Scientist: The target is the 2-isopropylmalate synthase LeuA allosteric (dimerisation) domain-containing protein from Thermotoga.

Target sequence: MGKIPVIKRNGEVVYIDQNSIKNFLGIFSTSQKVEKSFYLDSFKIESRGKKYRVEIVLKSSGGEKISGRSEGAGTEKNLPKLLGEAVVDAFNIEEDISIDDIRTVSLAGKEFVFVHVTFFRDGKERWKIGISLLEKDFLSSVISSVIDALSGIVQ

Starting minibinder: MSLVEKLKNLSPEEIIEKLKEPVKDPIALPRFKAELVKELNGGSDDELTVIQEYFPKEGKIIITLEDEEGDELIVEIYKDENGNVKKIIIL

In silico complex, binder last:
């Protein structure tokens, strides 16, 4: 065992004992728990009558799969929100989480999807913004942005 | 003739052309569904169920069209990493 160098952004190096970190990094010492993140594995949109039913499957780097569902009005404007709600459902979070806004933002010739979520924690209304690059398609980016926002909440 | 049977009578090229919009942008699904039903039969969009499944890692899209009579048309589309279509399977 040895000392692990931690290199800060300013170039400063701090050495820490591997044994003192090992239990704390139990989440990080396995490849599936170093950075607990999920990505979109698949989504399903069923349009029946005037309603959407959506299902999302997310996968972690460690191979864990979680899924969530939502349903509501089958309108074009509602679909991003329903998919976002399916992501919230997949994370099974104790707090009630509201997806308040979904926007595309252009910066330096690139497009991003911003998602604003709100929830109550410790008696206070809190918020998070999730962001992803619009690379493949809008709905996948909405899902990625919701995942980004929720990752900060579940910690 | 059911809506799905009318679709199956189209050439593969015509089927793919009609599905191009929701393949490119799934958010257009309600408009696509309503327009398709109107074009084919003048009926309500309630007569057609559309299911779209997207697997981004595989570049795979599956669109299932089902009418009230239970007839199905299934189109599987496989894209490469640049977004170009590699293969289409019509079932």
């Amino acid at each position: 065992m040895g000392k692990i160098p931690v290199i800060k952004r300013n170039g400063e190096v701090v050495y820490i004992d591997q044994n003192s970190i090992k239990n704390f990094l139990g989440i990080f010492s396995t490849s599936q728990k170093v950075e607990k993140s999920f990505y979109l594995d698949s989504f399903k949109i069923e349009s029946r009558g005037k309603k959407y039913r959506v299902e999302i499957v997310l996968k972690s780097s460690g191979g864990e799969k979680i899924s969530g569902r939502s349903e509501g009005a089958g309108t074009e404007k509602n679909l991003p929100k329903l998919l976002g709600e399916a992501v919230v459902d997949a994370f099974n979070i104790e707090e009630d989480i509201s997806i308040d806004d979904i926007r595309t933002v252009s910066l330096a010739g690139k497009e991003f999807v911003f998602v604003h979520v709100t929830f109550f924690r410790d008696g206070k209304e809190r918020w998070k913004i999730g962001i992803s690059l619009l690379e493949k398609d809008f709905l996948s980016s909405v899902i990625s942005s919701v995942i980004d926002a929720l990752s900060g909440i579940v910690q | 003739m059911s809506l799905v049977e009318k679709l199956k009578n189209l050439s593969p090229e015509e089927i793919i052309e009609k599905l191009k919009e929701p393949v490119k942008d799934p958010i257009a699904l309600p408009r696509f569904k309503a327009e398709l039903v109107k074009e084919l039969n003048g009926g309500s969009d309630d007569e057609l169920t559309v299911i779209q499944e997207y697997f981004p890692k595989e570049g795979k899209i599956i669109i299932t069209l089902e009418d009230e009579e239970g007839d199905e048309l299934i189109v599987e589309i496989y894209k490469d990493e640049n977004g170009n279509v590699k293969k289409i399977i019509i079932l």

All structures and binding effects here are computed rather than measured, so they may be mistaken.

What happens in the first step, with I51E and Y54F in the binder's first strand?

Colleague: I51 rests against target K44 and E46, while Y54 touches target F43 and pairs with its backbone. The modelled interaction gets weaker, so the starting design remains the parent. Both new residues keep those contacts, but E51 puts a negative charge beside target E46. Repulsion is plausible, though the lost tyrosine hydroxyl could also matter.

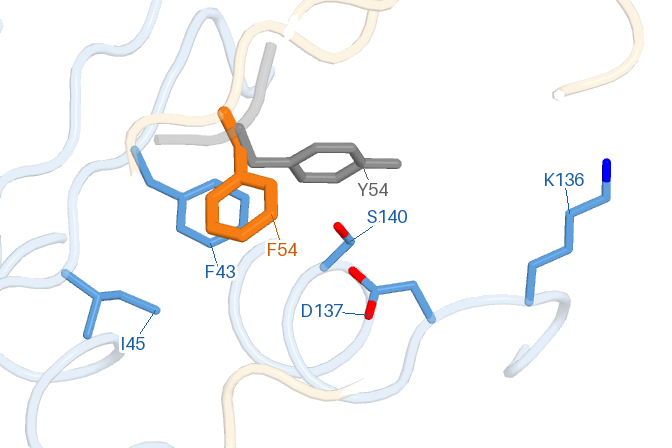
Y54F is shown near target F43, I45 and D137, with the old side chain gray, the new one orange and target residues blue. These views use one predicted model apiece and draw its polar contacts as dashes; the description keeps to bonds found in a majority of the models.

Scientist: What about T49Y, on the same strand?

Colleague: T49 lies against target R48. The change is disfavored by the calculation and dropped. Y49 hydrogen-bonds to target E46 and touches S47 and R48, while binder K57 loses target Y39. The added local contacts don't explain the result.

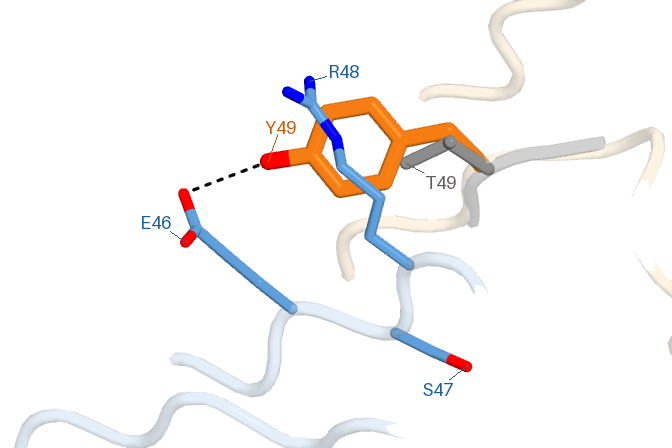
T49Y is shown with target E46, S47 and R48, with the old binder laid onto the new pose.

Scientist: How do E53Q and F55L fare together?

Colleague: These strand residues touch target K44 and S42, respectively. The pair comes out far behind in the prediction, and the parent stays. Q53 still meets K44, but L55 only grazes target D41 and S42, and binder K57 leaves target Y39 and sits near the like-charged target K59. Losing either the acid or the aromatic ring could contribute.

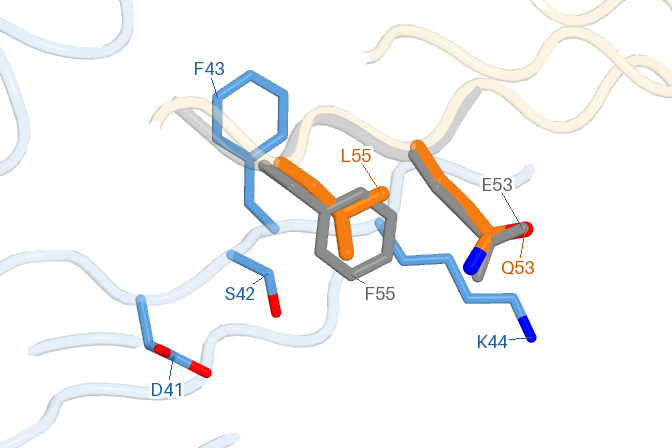
E53Q and F55L are shown with target D41, S42, F43 and K44.

Scientist: And F55N alone?

Colleague: This removes the ring lying against target S42. It is inferior by the score and is not kept. N55 finds no lasting partner, although binder D25 gains contacts with target D137 and F138. A small polar side chain probably covers this spot less well.

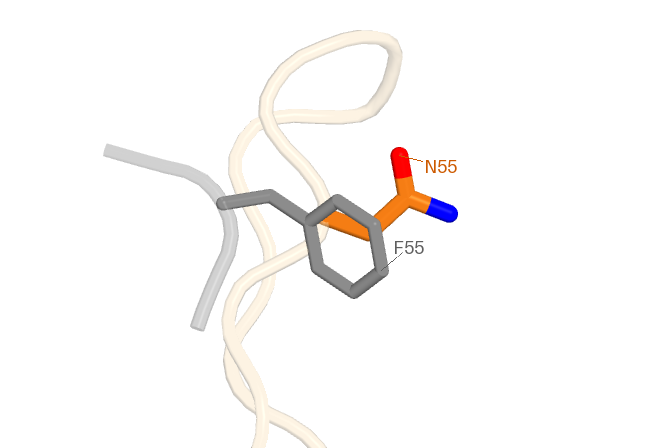
F55N is shown with the old binder laid onto the new pose and no target residue near enough to draw.

Scientist: What do R31K and I51L do?

Colleague: R31, in the binder's third helix, forms a salt bridge with target E76, and I51 touches target K44 and E46. The pair is predicted to be severely damaging and is discarded. The binder cannot be placed reliably, so there are no new contacts to interpret. Charge and hydrophobicity are conserved, suggesting that arginine's reach, isoleucine's branching or both matter.

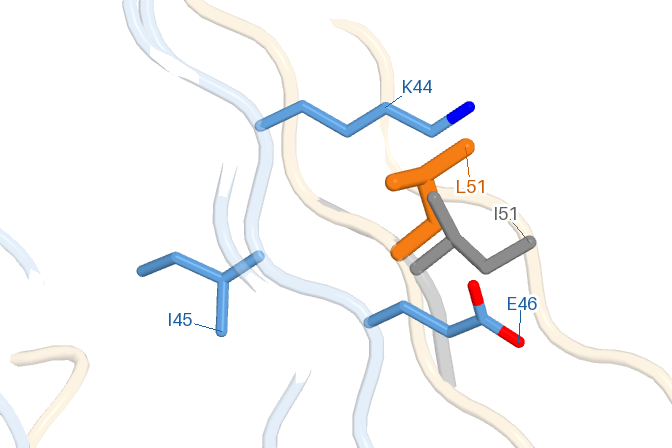
I51L is shown near target K44, I45 and E46, with the variant laid onto the parent's pose.

Scientist: How about P30V with F55M?

Colleague: P30, in the third helix, sits against target Y52, T75 and E76, and F55 against target S42. The prediction is about level, so the parent stays. The binder shifts, with V30 touching only Y52 and M55 retaining S42. Methionine may be long enough to stand in for phenylalanine, though the two changes could offset each other.

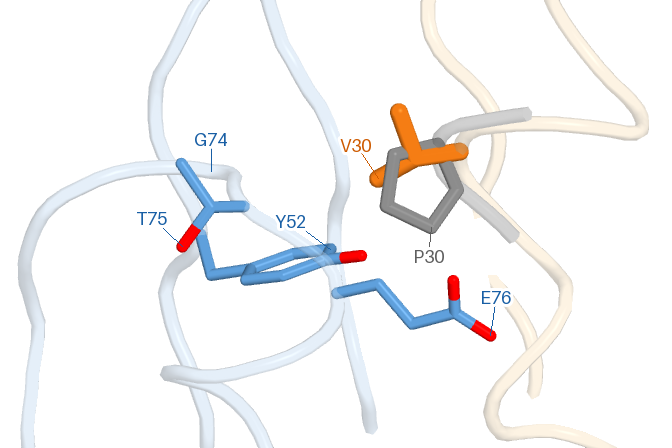
P30V is shown with target Y52, G74, T75 and E76.

Scientist: And K33R with E53Q?

Colleague: K33, in the same helix, hydrogen-bonds to target S47 and the backbones of S47 and G49, while E53 meets target K44. The pair is predicted to be tolerated, without a gain, and is not adopted. R33 still bonds to S47 and G49, and Q53 still touches K44. The charge at 53 thus seems dispensable here, which casts suspicion on F55L in the earlier pair, unless R33 compensates.

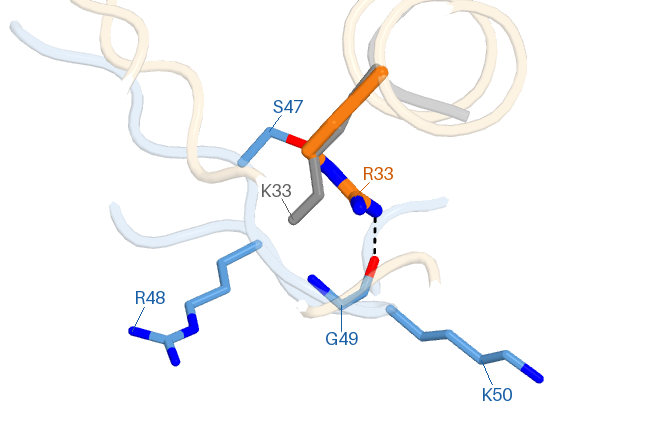
K33R is shown with target S47, R48 and G49, with the old binder laid onto the new pose.

Scientist: What does E53L do by itself?

Colleague: It replaces the glutamate beside target K44. The modelled interaction gets much weaker, and the change is dropped. No dependable binding arrangement emerges. Since glutamine can be accommodated in one pairing, a polar tip may be what suits the neighboring lysine.

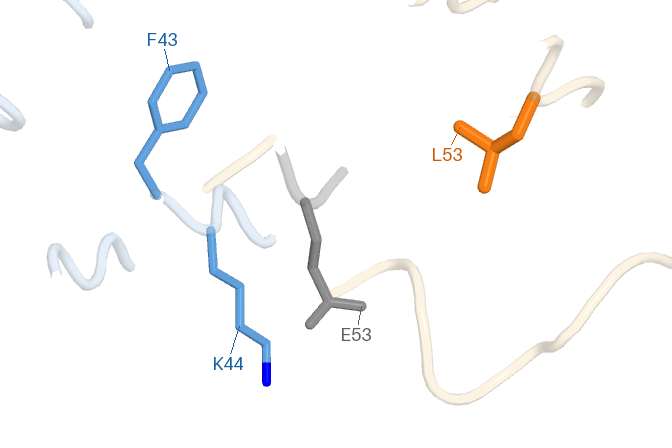
E53L is shown near target F43 and K44, with the variant laid onto the parent's pose.

Scientist: What happens with P56L and K79F?

Colleague: P56, in the loop after the first strand, touches target L40, while K79, in the third strand, has no consistent partner. The pair comes out ahead in the prediction and becomes the parent. L56 contacts target F28, L40 and F43 and makes a backbone hydrogen bond with target D41. F79 meets target F24 and F28. Extra nonpolar burial may help, as may the backbone NH that proline lacks, but this step cannot divide the credit.

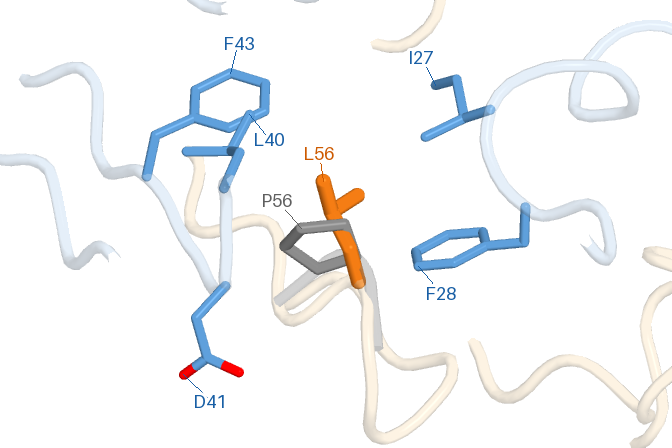
P56L is shown with target F28, L40, D41 and F43, with the old binder laid onto the new pose.

Scientist: How does that parent respond to E47L and I90V?

Colleague: Binder E47, in a loop, hydrogen-bonds to the backbone of target G49. I90, in the fourth strand, touches target V6 and pairs with the backbones of target I7 and R9. The variant is strongly disfavored by the calculation and set aside. Its placement is too uncertain to read. Leucine cannot make glutamate's hydrogen bond and valine offers less surface, so either could be responsible.

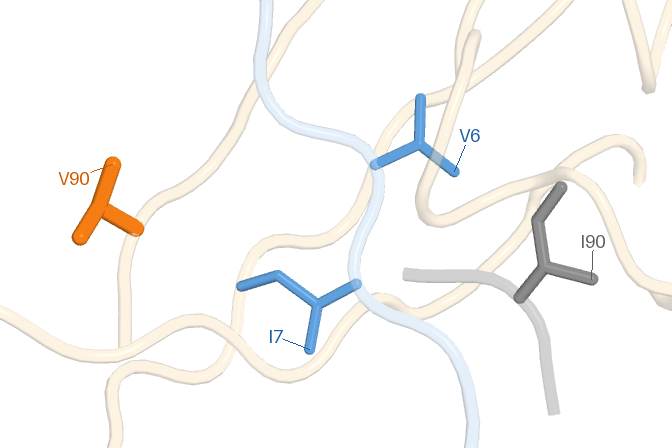
I90V is shown near target V6 and I7, with the variant laid onto the parent's pose.

Scientist: What about P30S and F79I?

Colleague: In this parent, P30 touches target Y52 and E76, and F79 touches target F24 and F28. The variant is superior by the score, and both changes carry forward. S30 hydrogen-bonds through its backbone to target Y52 and through its hydroxyl to the backbone of target G74. I79 lies against target L25 and F28. Serine may satisfy polar groups that proline cannot, although the isoleucine could also supply the gain.

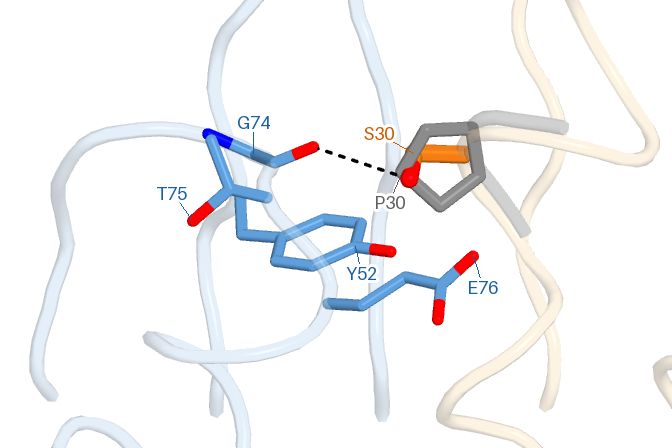
P30S is shown with target Y52, G74, T75 and E76.

Scientist: And I90L?

Colleague: I90 still rests on target V6 and pairs with target I7 and R9. The modelled interaction is essentially unchanged, so isoleucine stays. L90 preserves all those contacts, suggesting that a nonpolar side chain of equal size serves as well.

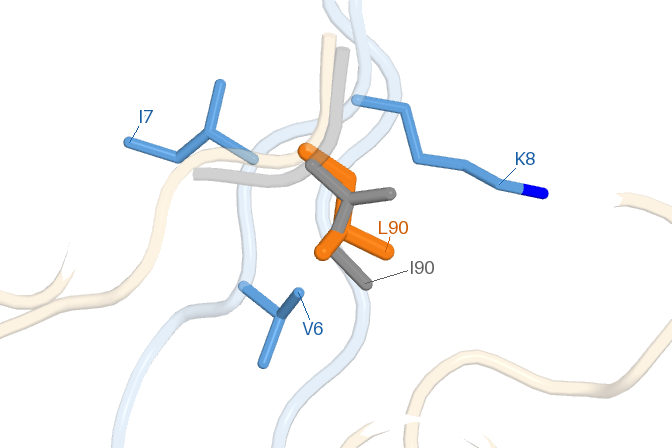
I90L is shown with target V6, I7 and K8.

Scientist: What is the effect of Y54S?

Colleague: Binder Y54 sets its ring against target F28 and F43 and shares a backbone hydrogen bond with F43. The variant falls far behind in the prediction and is rejected. It yields no trustworthy docked structure. Serine could in principle keep the backbone bond, so the missing ring is the likely cause.

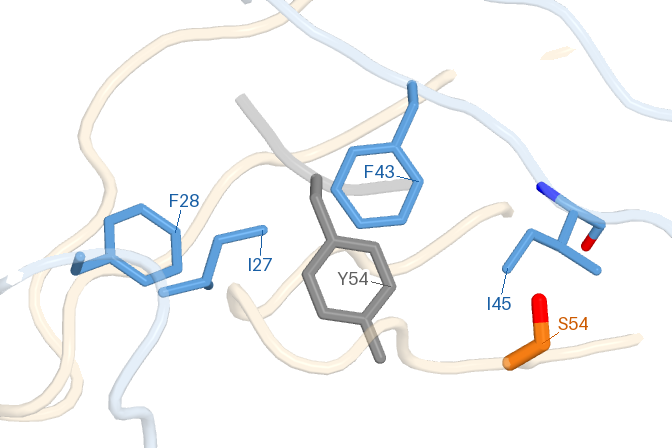
Y54S is shown near target F28, F43 and I45, with the variant laid onto the parent's pose.

Scientist: How about Q52F?

Colleague: Q52, in the first strand, pairs with target I45 through its backbone. The change is favored by the calculation and joins the parent. F52 keeps that bond and adds side-chain contact with target F43 and I45, while binder S30 gains hydrogen bonds to target S47 and Y52. This gain belongs to a single change, probably because the ring covers nonpolar surface beside the paired strands.

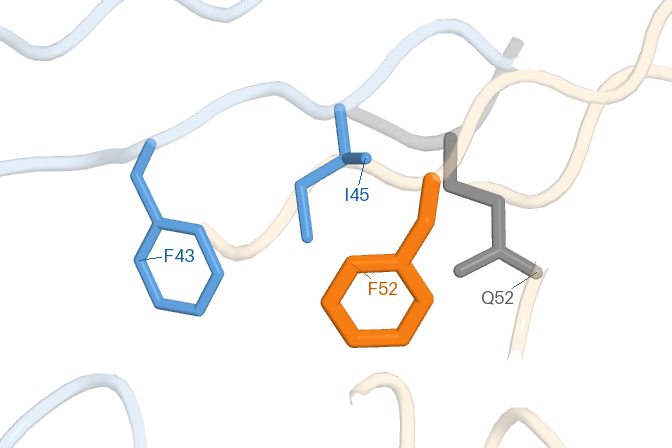
Q52F is shown with target F43 and I45.

Scientist: What if L56P restores the proline?

Colleague: L56 now touches target L40 and F43 and bonds to the backbone of target D41. The reversal is predicted to be about neutral, and leucine stays. P56 retains only the L40 contact, so leucine's extra contacts seem to add little here. That hints that K79F mattered in the earlier pair, though the parent has changed since.

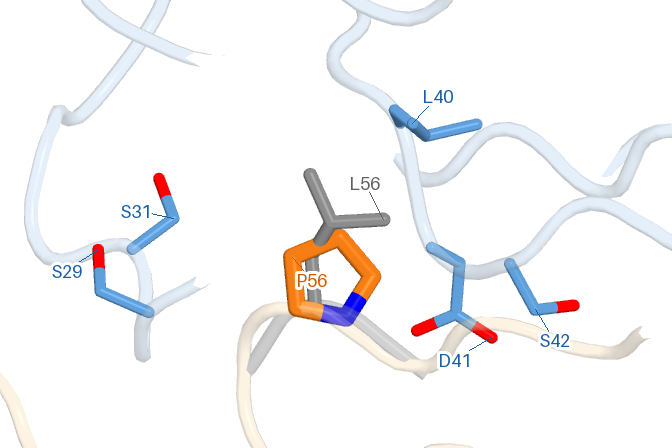
L56P is shown with target L40, D41 and S42, with the old binder laid onto the new pose.

Scientist: And P26I with E53Y?

Colleague: P26, in a binder loop, touches target L139, and E53 lies against target K44. The pair is inferior by the score, leaving the parent in place. I26 keeps L139 and also reaches target F28 and F43, while Y53 stays on K44. However, binder F52 loses its side-chain contact with target I45, and binder S30 its bond to target S47. The isoleucine may disturb its neighbors, or a bulky ring may suit position 53 poorly.

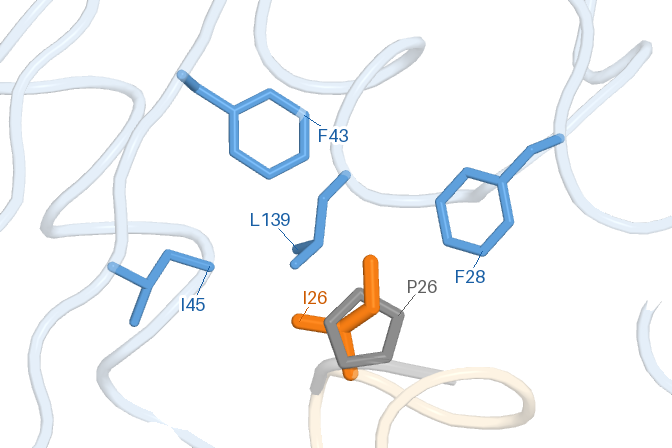
P26I is shown with target F28, F43, I45 and L139, with the old binder laid onto the new pose.

Scientist: Which design is best overall?

Colleague: The one carrying P30S, Q52F, P56L and K79I. It comes out far ahead of the start in the prediction, with a confidently modelled interface.

Its sequence is: MSLVEKLKNLSPEEIIEKLKEPVKDPIALSRFKAELVKELNGGSDDELTVIFEYFLKEGKIIITLEDEEGDELIVEIYIDENGNVKKIIIL

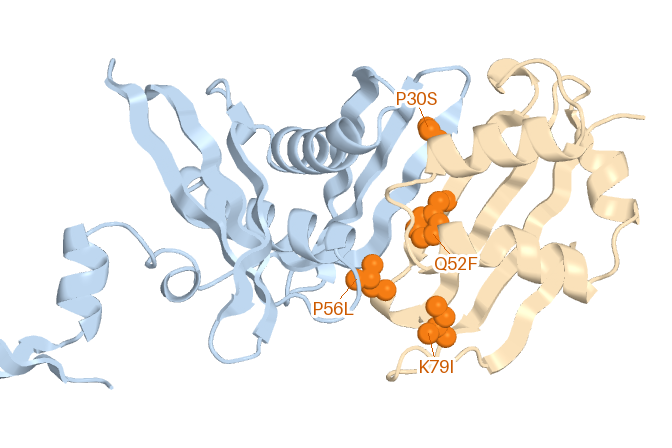
The whole final complex is shown with the target pale blue, the binder pale orange and side chains that differ from the start as orange spheres.

Scientist: So what does this target want from a binder?

Colleague: The predictions favor a strand whose positions 50, 52 and 54 pair with the backbones of target S47, I45 and F43, with aromatic rings at 52 and 54. On the strand's other face, they favor isoleucine at 51, glutamate or perhaps glutamine at 53 beside target K44, and phenylalanine or perhaps methionine at 55.

In the binder's helix, the favored design has a small hydrogen-bonding residue at 30, arginine at 31 for target E76, and a long basic donor at 33 for target S47 and G49. Position 56 accepts leucine or proline. Nonpolar residues at binder 79 and 90 appear to suit the target's N-terminal stretch, though those contacts lie outside the main site.

The calculations argue against serine at binder 54, leucine at 53, asparagine at 55 and tyrosine at 49. An acid at 51, R31K with I51L, and E47L with I90V are also suspect, on the evidence of paired changes only. Extra contacts alone do not ensure a stronger predicted interaction.